A site made of an exposed β-strand and a neighbouring polar loop poses a mixed chemical problem. Its backbone groups, nonpolar side chains and charges lie close together, and a binder must compensate each for the water it displaces. The target here was an OmpA family protein from Capnocytophaga, possibly a single domain of it, and the binder was a 122-residue nanobody.

Target sequence: MLIDLVKLLNENPSVKLQLEGHTSAEGDDNFNKKLSTSRAKAAVDFLVANGIDSSRLSYSGLGSSQLKNTANPEADENRRVEFIVIK

Starting nanobody: QVQLQESGGGLVQAGGSLRLSCAAAGRPLSDYDMGWFRQAPGKEREFVGTMNRIDGSTYYADSVKGRFIISRDNAKNTVYLQMNSLKPEDTAVYYCAALYRLSSGGLAQRYWGQGTQVTVSS

Structure prediction before any mutation:
């Protein structure tokens, strides 16, 4: 998954990414913000370790504020990193 | 690519209501998870609410739950934000956003409108 993203970024050198970490809507908001930030940071660290210039990457933790599965806020699919393409 | 244009902002007294519109061109809104965000002077842009493209379900920031309602009219290619019981702290530039998912692995592209000013006076 992330290794495929390394290939994409190498093939498209002008692409920058904003990595957004997310949690499901359970637990404490402050904890979820920290957990989602750590999740996004881990993805950034992976990409950098595989040769992606850190200047092409930004990250933030959004906790449970922007769910993917809004009908089921506690669903596992809400626990994720989103990779937002920036030109 | 989708182009988004917000409208409907203005000056309103506390306790009042306002409906924002976000008209889309270029692609159908049904292709996107739609969202509303806002940015007050000197603050970072913050999440207001989102609508899932498939089932239309919504999720809101705690600060606006019960007061704001997102809806969509696919025939007009427009998403709305109905804002009720407005407070001075709701004063901000409001942006709509369209999130297009490029892959199941989380790769996505987000498109922003130009924003519309909402000012709530006490």
């Amino acid at each position: 998954m992330l290794i495929d993203l390394v290939k994409l970024l190498n093939e498209n050198p002008s692409v920058k990414l904003q990595l957004e970490g997310h949690t499901s809507a359970e637990g404490d908001d402050n904890f979820n913000k920290k957990l989602s930030t750590s999740r996004a940071k881990a993805a950034v660290d992976f990409l950098v370790a595989n040769g992606i210039d850190s200047s092409r990457l930004s990250y933030s933790g959004l906790g449970s504020s922007q769910l993917k599965n809004t009908a089921n806020p506690e669903a596992d699919e809400n626990r994720r990193v989103e990779f937002i393409v920036i030109k | 690519q989708v182009q988004l244009q917000e409208s409907g902002g203005g000056l309103v007294q506390a306790g009042g209501s306002l409906r924002l519109s976000c008209a889309a061109a270029g692609r159908p809104l049904s292709d996107y998870d739609m969202g509303w965000f806002r940015q007050a002077p000197g603050k970072e842009r913050e999440f207001v609410g989102t609508m899932n493209r498939i089932d239309g379900s919504t999720y809101y920031a705690d600060s606006v739950k019960g007061r704001f309602i997102i809806s969509r009219d696919n025939a007009k290619n427009t998403v709305y934000l109905q804002m009720n019981s407005l407070k001075p702290e709701d004063t901000a530039v409001y942006y709509c956003a369209a999130l297009y998912r490029l892959s199941s692995g989380g790769l996505a592209q987000r498109y922003w409108g130009q924003g519309t000013q909402v000012t709530v006076s006490s």

All structures and outcomes were computed by a predictive model, and none was measured in an assay. Residues are numbered sequentially along each chain, without an antibody numbering scheme.

In the starting model, the binder's CDR3 loop ran along the target strand containing Phe83 and Val85, while its Arg101 and Arg110 paired with target Glu82 and Glu20, respectively. CDR2 met the target loop from Ser65 to Ala71, and the binder's framework residues Phe37 and Phe47 rested against target Gln66. Each mutation was made in the working design, the best binder up to that point, and compared with it.

## Step 1: Y59N

Applied to this binder, Y59N was predicted to be detrimental to binding. Tyr59 in CDR2 had lain against target Ser65, Leu67 and Thr70, whereas the variant could not be placed reliably. Asparagine was perhaps too short to reach this loop, and tyrosine was retained.

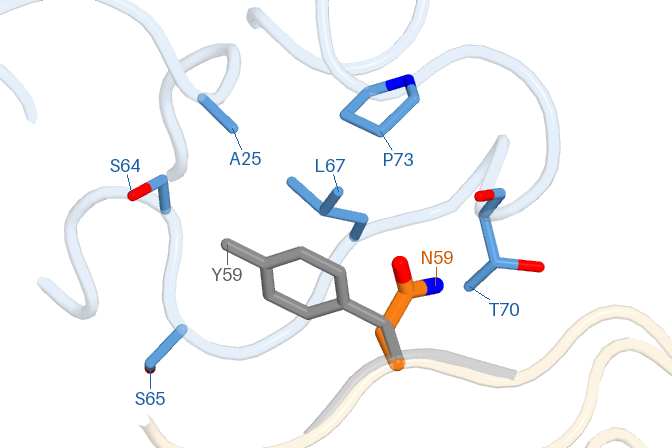
Y59N overlaid on the earlier pose, with the old side chain in gray, the new one in orange and target residues, including Ser65, Leu67 and Thr70, in blue. These views use one predicted model apiece and draw its polar contacts as dashes; the text counts only contacts that most of the models share.

## Step 2: R110L

The model suggested that R110L left affinity far lower than before. Arg110 in CDR3 had formed a salt bridge with target Glu20, which uncharged leucine cannot do. No dependable complex emerged, probably for want of that pairing, and the mutation was discarded.

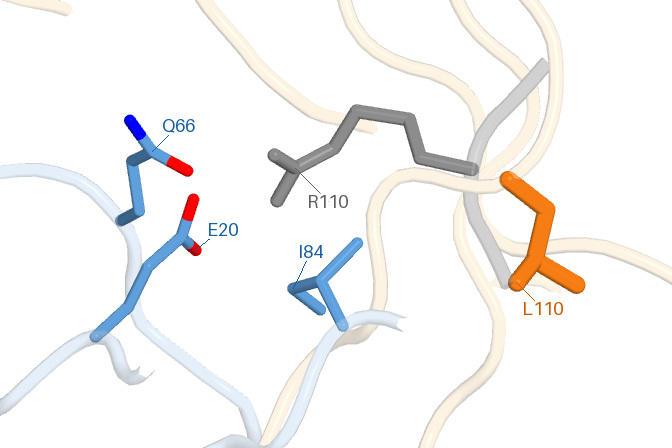
R110L overlaid on the earlier pose, near target Glu20, Gln66 and Ile84.

## Step 3: N52Y

N52Y amounted to a large downgrade in predicted binding. Asn52 in CDR2 had hydrogen-bonded to the backbone of target Lys68, and with tyrosine the binder's position became uncertain. A bulky ring presumably could not reproduce the compact amide's geometry, so Asn52 stayed.

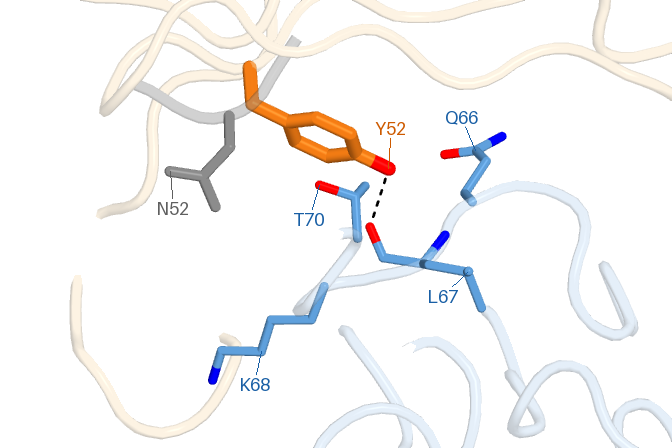
N52Y beside target Gln66, Leu67, Lys68 and Thr70.

## Step 4: G106P

The G106P variant was predicted to bind far worse and was set aside. Gly106 in CDR3 had made a backbone-to-backbone hydrogen bond with target Phe83, but the variant had no well-defined placement. Proline adds bulk and restricts the backbone, either of which could have prevented this close approach.

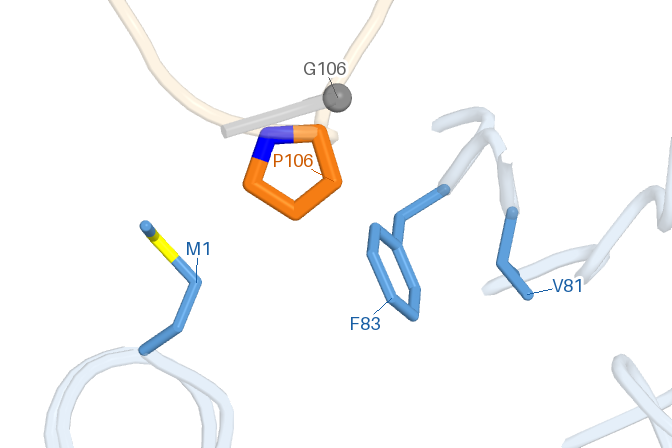
G106P overlaid on the earlier pose, near target Met1, Val81 and Phe83.

## Step 5: Y59Q

In this binder, Y59Q was predicted to benefit binding, and the variant became the working design. Where tyrosine had simply rested on the target loop, Gln59 hydrogen-bonded to the backbone of Ser64, Ser65 and Leu67 while still touching Leu67.

Loops often leave backbone groups exposed, and an amide can both donate hydrogen bonds to them and accept bonds from them. Asparagine had offered the same amide in step 1, so glutamine's extra methylene probably supplied the necessary reach.

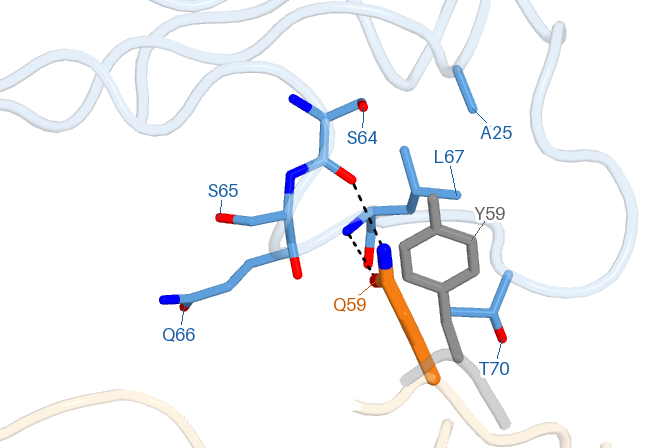
Y59Q beside target Ser64, Ser65, Gln66, Leu67 and Thr70.

## Step 6: G106Y

According to the model, G106Y left affinity much lower than before. The backbone bond from binder Gly106 to target Phe83 gave way to an unresolved arrangement. As with proline, a residue larger and less flexible than glycine seemed to fit poorly against the strand, and glycine was kept.

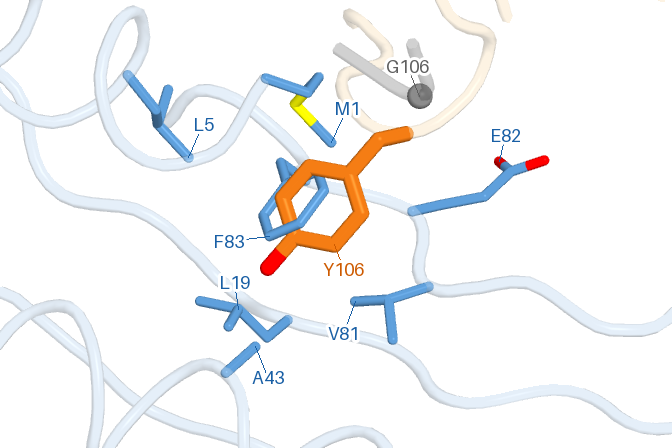
G106Y overlaid on the earlier pose, among target Met1, Leu5, Val81 and Phe83.

## Step 7: L99M

L99M represented a severe downgrade in computed binding and was dropped. Leu99 in CDR3 had only grazed target Glu82 and Ile84, yet methionine yielded no credible complex. Such slight contacts did not explain the loss, although leucine may have helped to shape CDR3 itself.

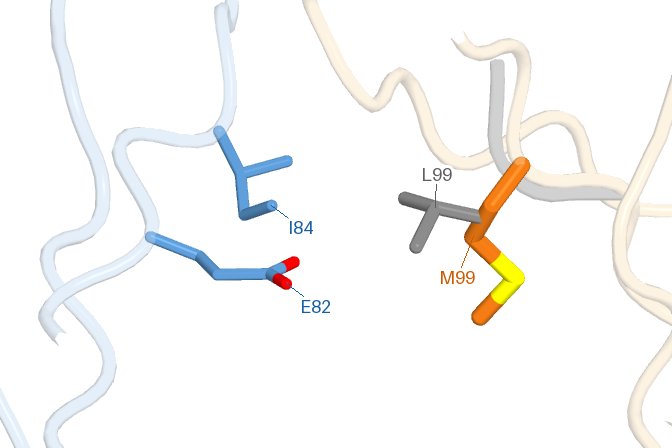
L99M overlaid on the earlier pose, near target Glu82 and Ile84.

## Step 8: L107S

For the L107S variant, the prediction was much weaker binding. Leu107 in CDR3 had nestled against target Phe83 and Val85, and with serine no reliable binding mode appeared. A small polar side chain was probably a poor cover for this nonpolar patch, so leucine remained.

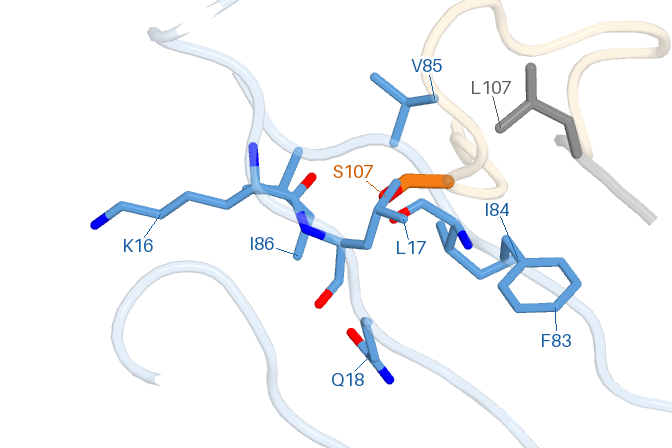
L107S overlaid on the earlier pose, near target Leu17, Phe83 and Val85.

## Step 9: G106S

Applied to the working design, G106S was predicted to be highly detrimental to binding and was not adopted. The backbone pairing of binder Gly106 with target Phe83 was again replaced by an uncertain placement. Because serine is small, this suggested either that almost no room existed or that the backbone needed a conformation favored by glycine.

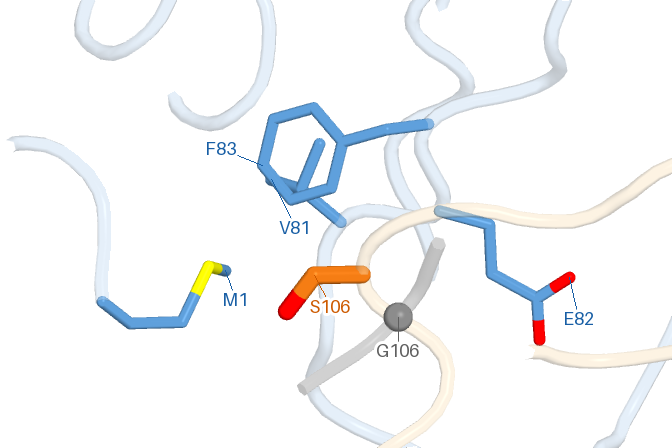
G106S overlaid on the earlier pose, near target Val81, Glu82 and Phe83.

## Step 10: A108I

The model indicated that A108I lowered affinity sharply. Ala108 in CDR3 had hydrogen-bonded through its backbone to that of target Phe83 and Val85, much as neighbouring β-strands do. The variant could not be positioned with confidence, perhaps because its branched side chain crowded this pairing, and it was rejected.

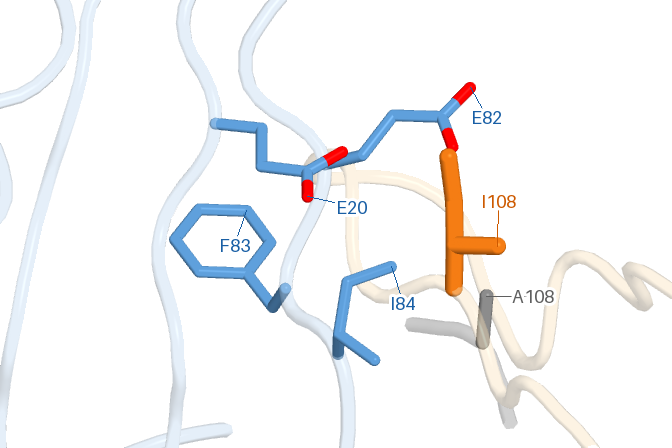
A108I overlaid on the earlier pose, near target Glu20, Glu82, Phe83 and Ile84.

## Step 11: A108G

A108G counted as a major downgrade in predicted binding, and alanine was kept. Gly108 preserved the backbone bonds to target Phe83 and Val85, and binder Gln59, Gln109 and Arg110 gained contacts with target Thr70, Val85 and Ile84, respectively. However, binder Asn52 and Ser57 lost their hydrogen bonds to target Lys68 and Thr70. Alanine's methyl group may have seated CDR3 in a way that also let CDR2 engage.

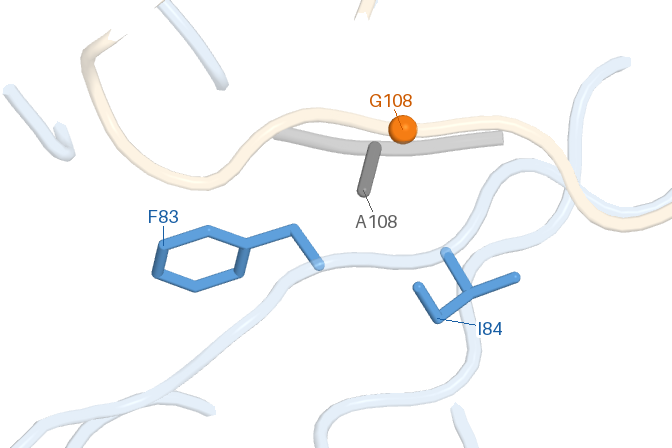
A108G beside target Phe83 and Ile84.

## Step 12: S57Q

The S57Q variant was predicted to bind better and became the working design, with Y59Q carried along. Ser57 in CDR2 had hydrogen-bonded to target Thr70 and touched both Thr70 and Ala71, whereas Gln57 merely leaned on Thr70.

The gain appeared to come from its neighbours. Binder Asp55 now hydrogen-bonded to target Thr70 and the backbone of Ala71, and binder Asn52 also settled against Thr70. A residue can thus give up bonds of its own while the loop around it finds a better fit.

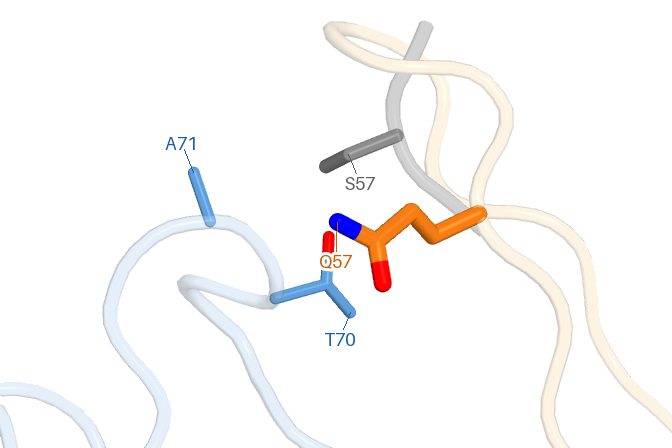
S57Q beside target Thr70 and Ala71.

## Step 13: L102Q

In this background, L102Q was predicted to be roughly neutral for binding and was not carried forward. Leu102 in CDR3 had only brushed target Val85, and glutamine made no lasting contact. Binder Arg101 gained contact with target Glu82 and eased away from Lys68, while binder Gln59 and Leu107 lost their packing against target Leu67 and Val85. These small changes may have cancelled out.

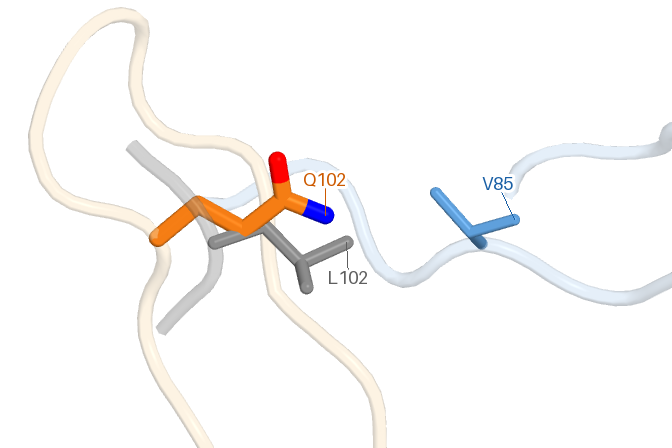
L102Q beside target Val85.

## Step 14: R101E

The model suggested that R101E left affinity far below that of the working design. Arg101 in CDR3 had formed a salt bridge with target Glu82, despite lying against Lys68 and near Arg80, both positive. Glu101 paired with Lys68 instead, but the binder sat differently on the target. The new pairing apparently could not replace the one with Glu82, and arginine was retained.

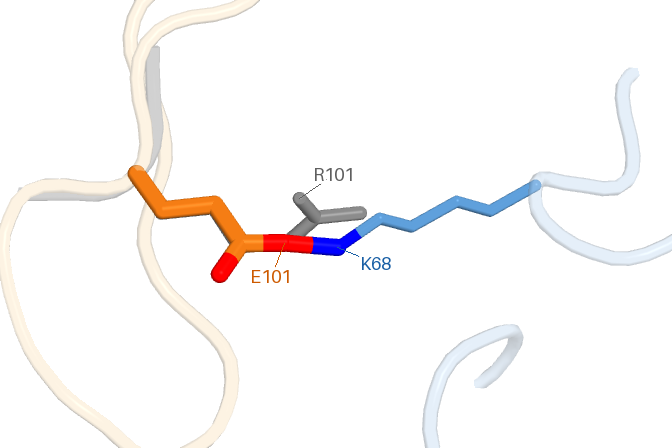
R101E near target Lys68, with the previous binder overlaid on the new pose.

## Step 15: G106E

G106E was a steep downgrade in expected binding and was discarded. Whereas binder Gly106 had bonded to the backbone of target Phe83, glutamate gave no convincing complex. Cyclic, aromatic, small polar and charged replacements had now fared alike, which pointed to a constraint of space or backbone geometry.

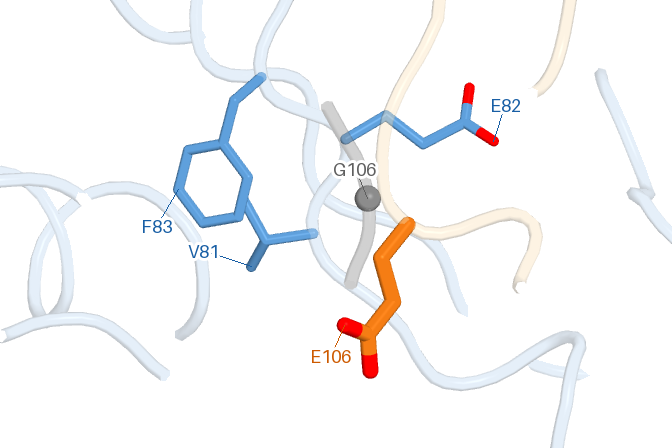
G106E overlaid on the earlier pose, near target Val81, Glu82 and Phe83.

## Step 16: A108S

The A108S variant bound far worse in the model, so Ala108 stayed. Serine could in principle have kept the backbone bonds to target Phe83 and Val85, yet no trustworthy arrangement was found. Together with isoleucine and glycine, it implied a snug site suited to a methyl group, where even an added hydroxyl was costly.

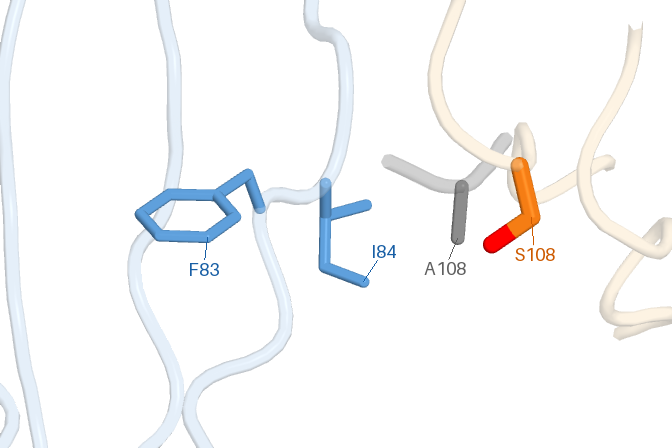
A108S overlaid on the earlier pose, near target Phe83 and Ile84.

## Step 17: N52E

Applied to this binder, N52E was predicted to harm binding greatly and was rejected. Asn52 had bonded to the backbone of target Lys68 and touched Thr70, but Glu52 found no steady partner. The binder shifted, its Asp55 lost the bonds to target Thr70 and Ala71, and its Gln57 left Thr70. The short, neutral amide seemed to anchor this part of CDR2.

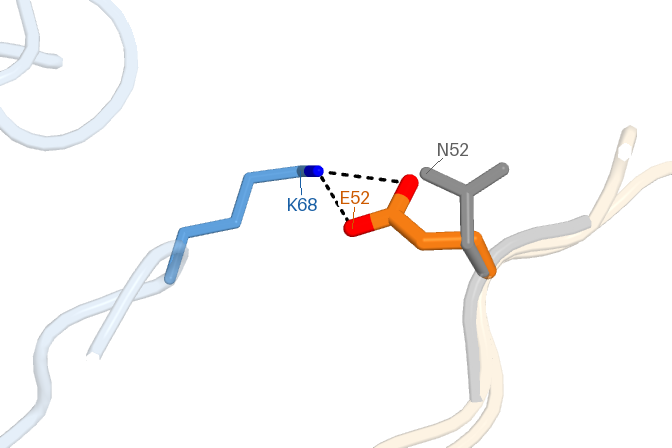
N52E near target Lys68, with the previous binder overlaid on the new pose.

## Step 18: L99T

By the model's estimate, L99T left affinity much lower, and leucine was kept. The faint contacts with target Glu82 and Ile84 disappeared. Binder Gln59, Leu107 and Gln109 gained packing, but Asn52 lost its hold on target Lys68 and Thr70, and binder Asp55 lost its bond to Thr70. As with methionine, the effect was probably indirect, with leucine's shape helping to position the binding loops.

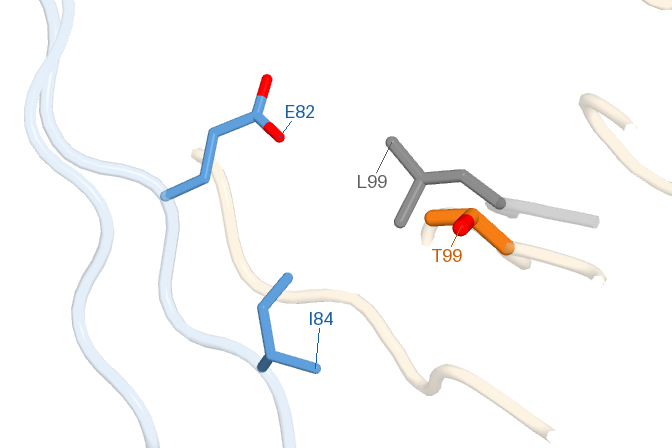
L99T beside target Glu82 and Ile84.

## Step 19: R101G

R101G amounted to a large downgrade in predicted binding and was not adopted. Removing the side chain eliminated any repulsion from target Lys68 and Arg80, but also the packing against Lys68 and the salt bridge with Glu82, and the binder's placement became doubtful. Both mutations at this position suggested that arginine's favorable contacts outweighed the nearby like charges.

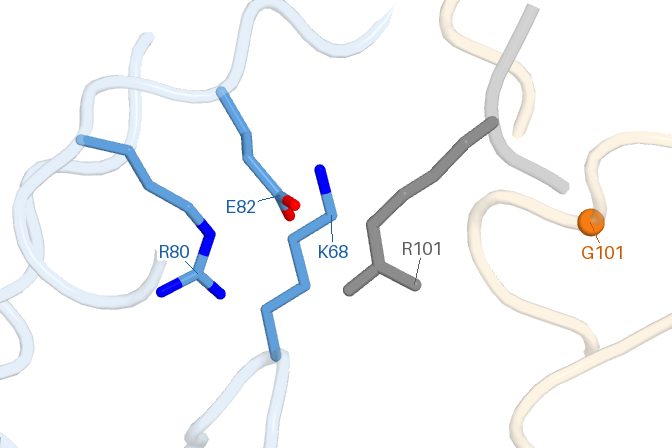
R101G overlaid on the earlier pose, near target Lys68, Arg80 and Glu82.

## The resulting design

The best design carried Y59Q and S57Q. It was predicted to bind far better than the starting nanobody, although confidence in its modelled interface was only moderate.

Final sequence: QVQLQESGGGLVQAGGSLRLSCAAAGRPLSDYDMGWFRQAPGKEREFVGTMNRIDGQTQYADSVKGRFIISRDNAKNTVYLQMNSLKPEDTAVYYCAALYRLSSGGLAQRYWGQGTQVTVSS

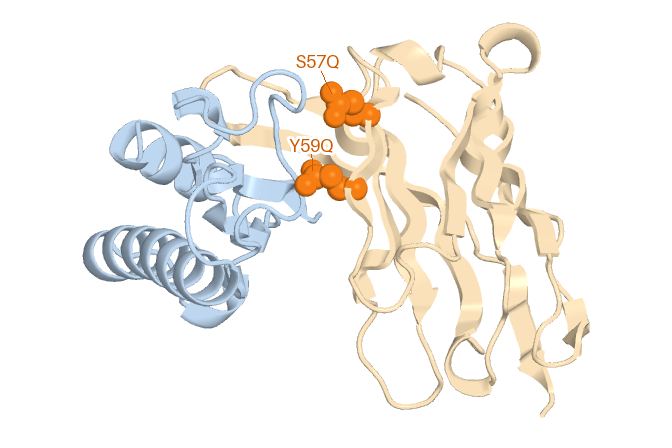
The whole final complex, with the target in pale blue, the binder in pale orange and the side chains introduced by S57Q and Y59Q as orange spheres.

Along the target strand, the predictions favored close backbone pairing through glycine at binder position 106 and alanine at 108, with nonpolar Leu107 between them against target Val85. They also favored arginines at 101 and 110 to meet target Glu82 and Glu20, and leucine at 99 despite its slight contact.

At the target loop, they favored neutral amides of suitable length: binder Asn52 for the backbone of Lys68, Gln59 for that of Ser64, Ser65 and Leu67, and Gln57 against Thr70, with binder Asp55 adding hydrogen bonds nearby. The changes to avoid, on this computed evidence, were adding a side chain at 106, enlarging or removing the methyl at 108, putting a small polar residue at 107, replacing Leu99, placing a bulky or acidic residue at 52, shortening the amide at 59 and giving up either salt bridge.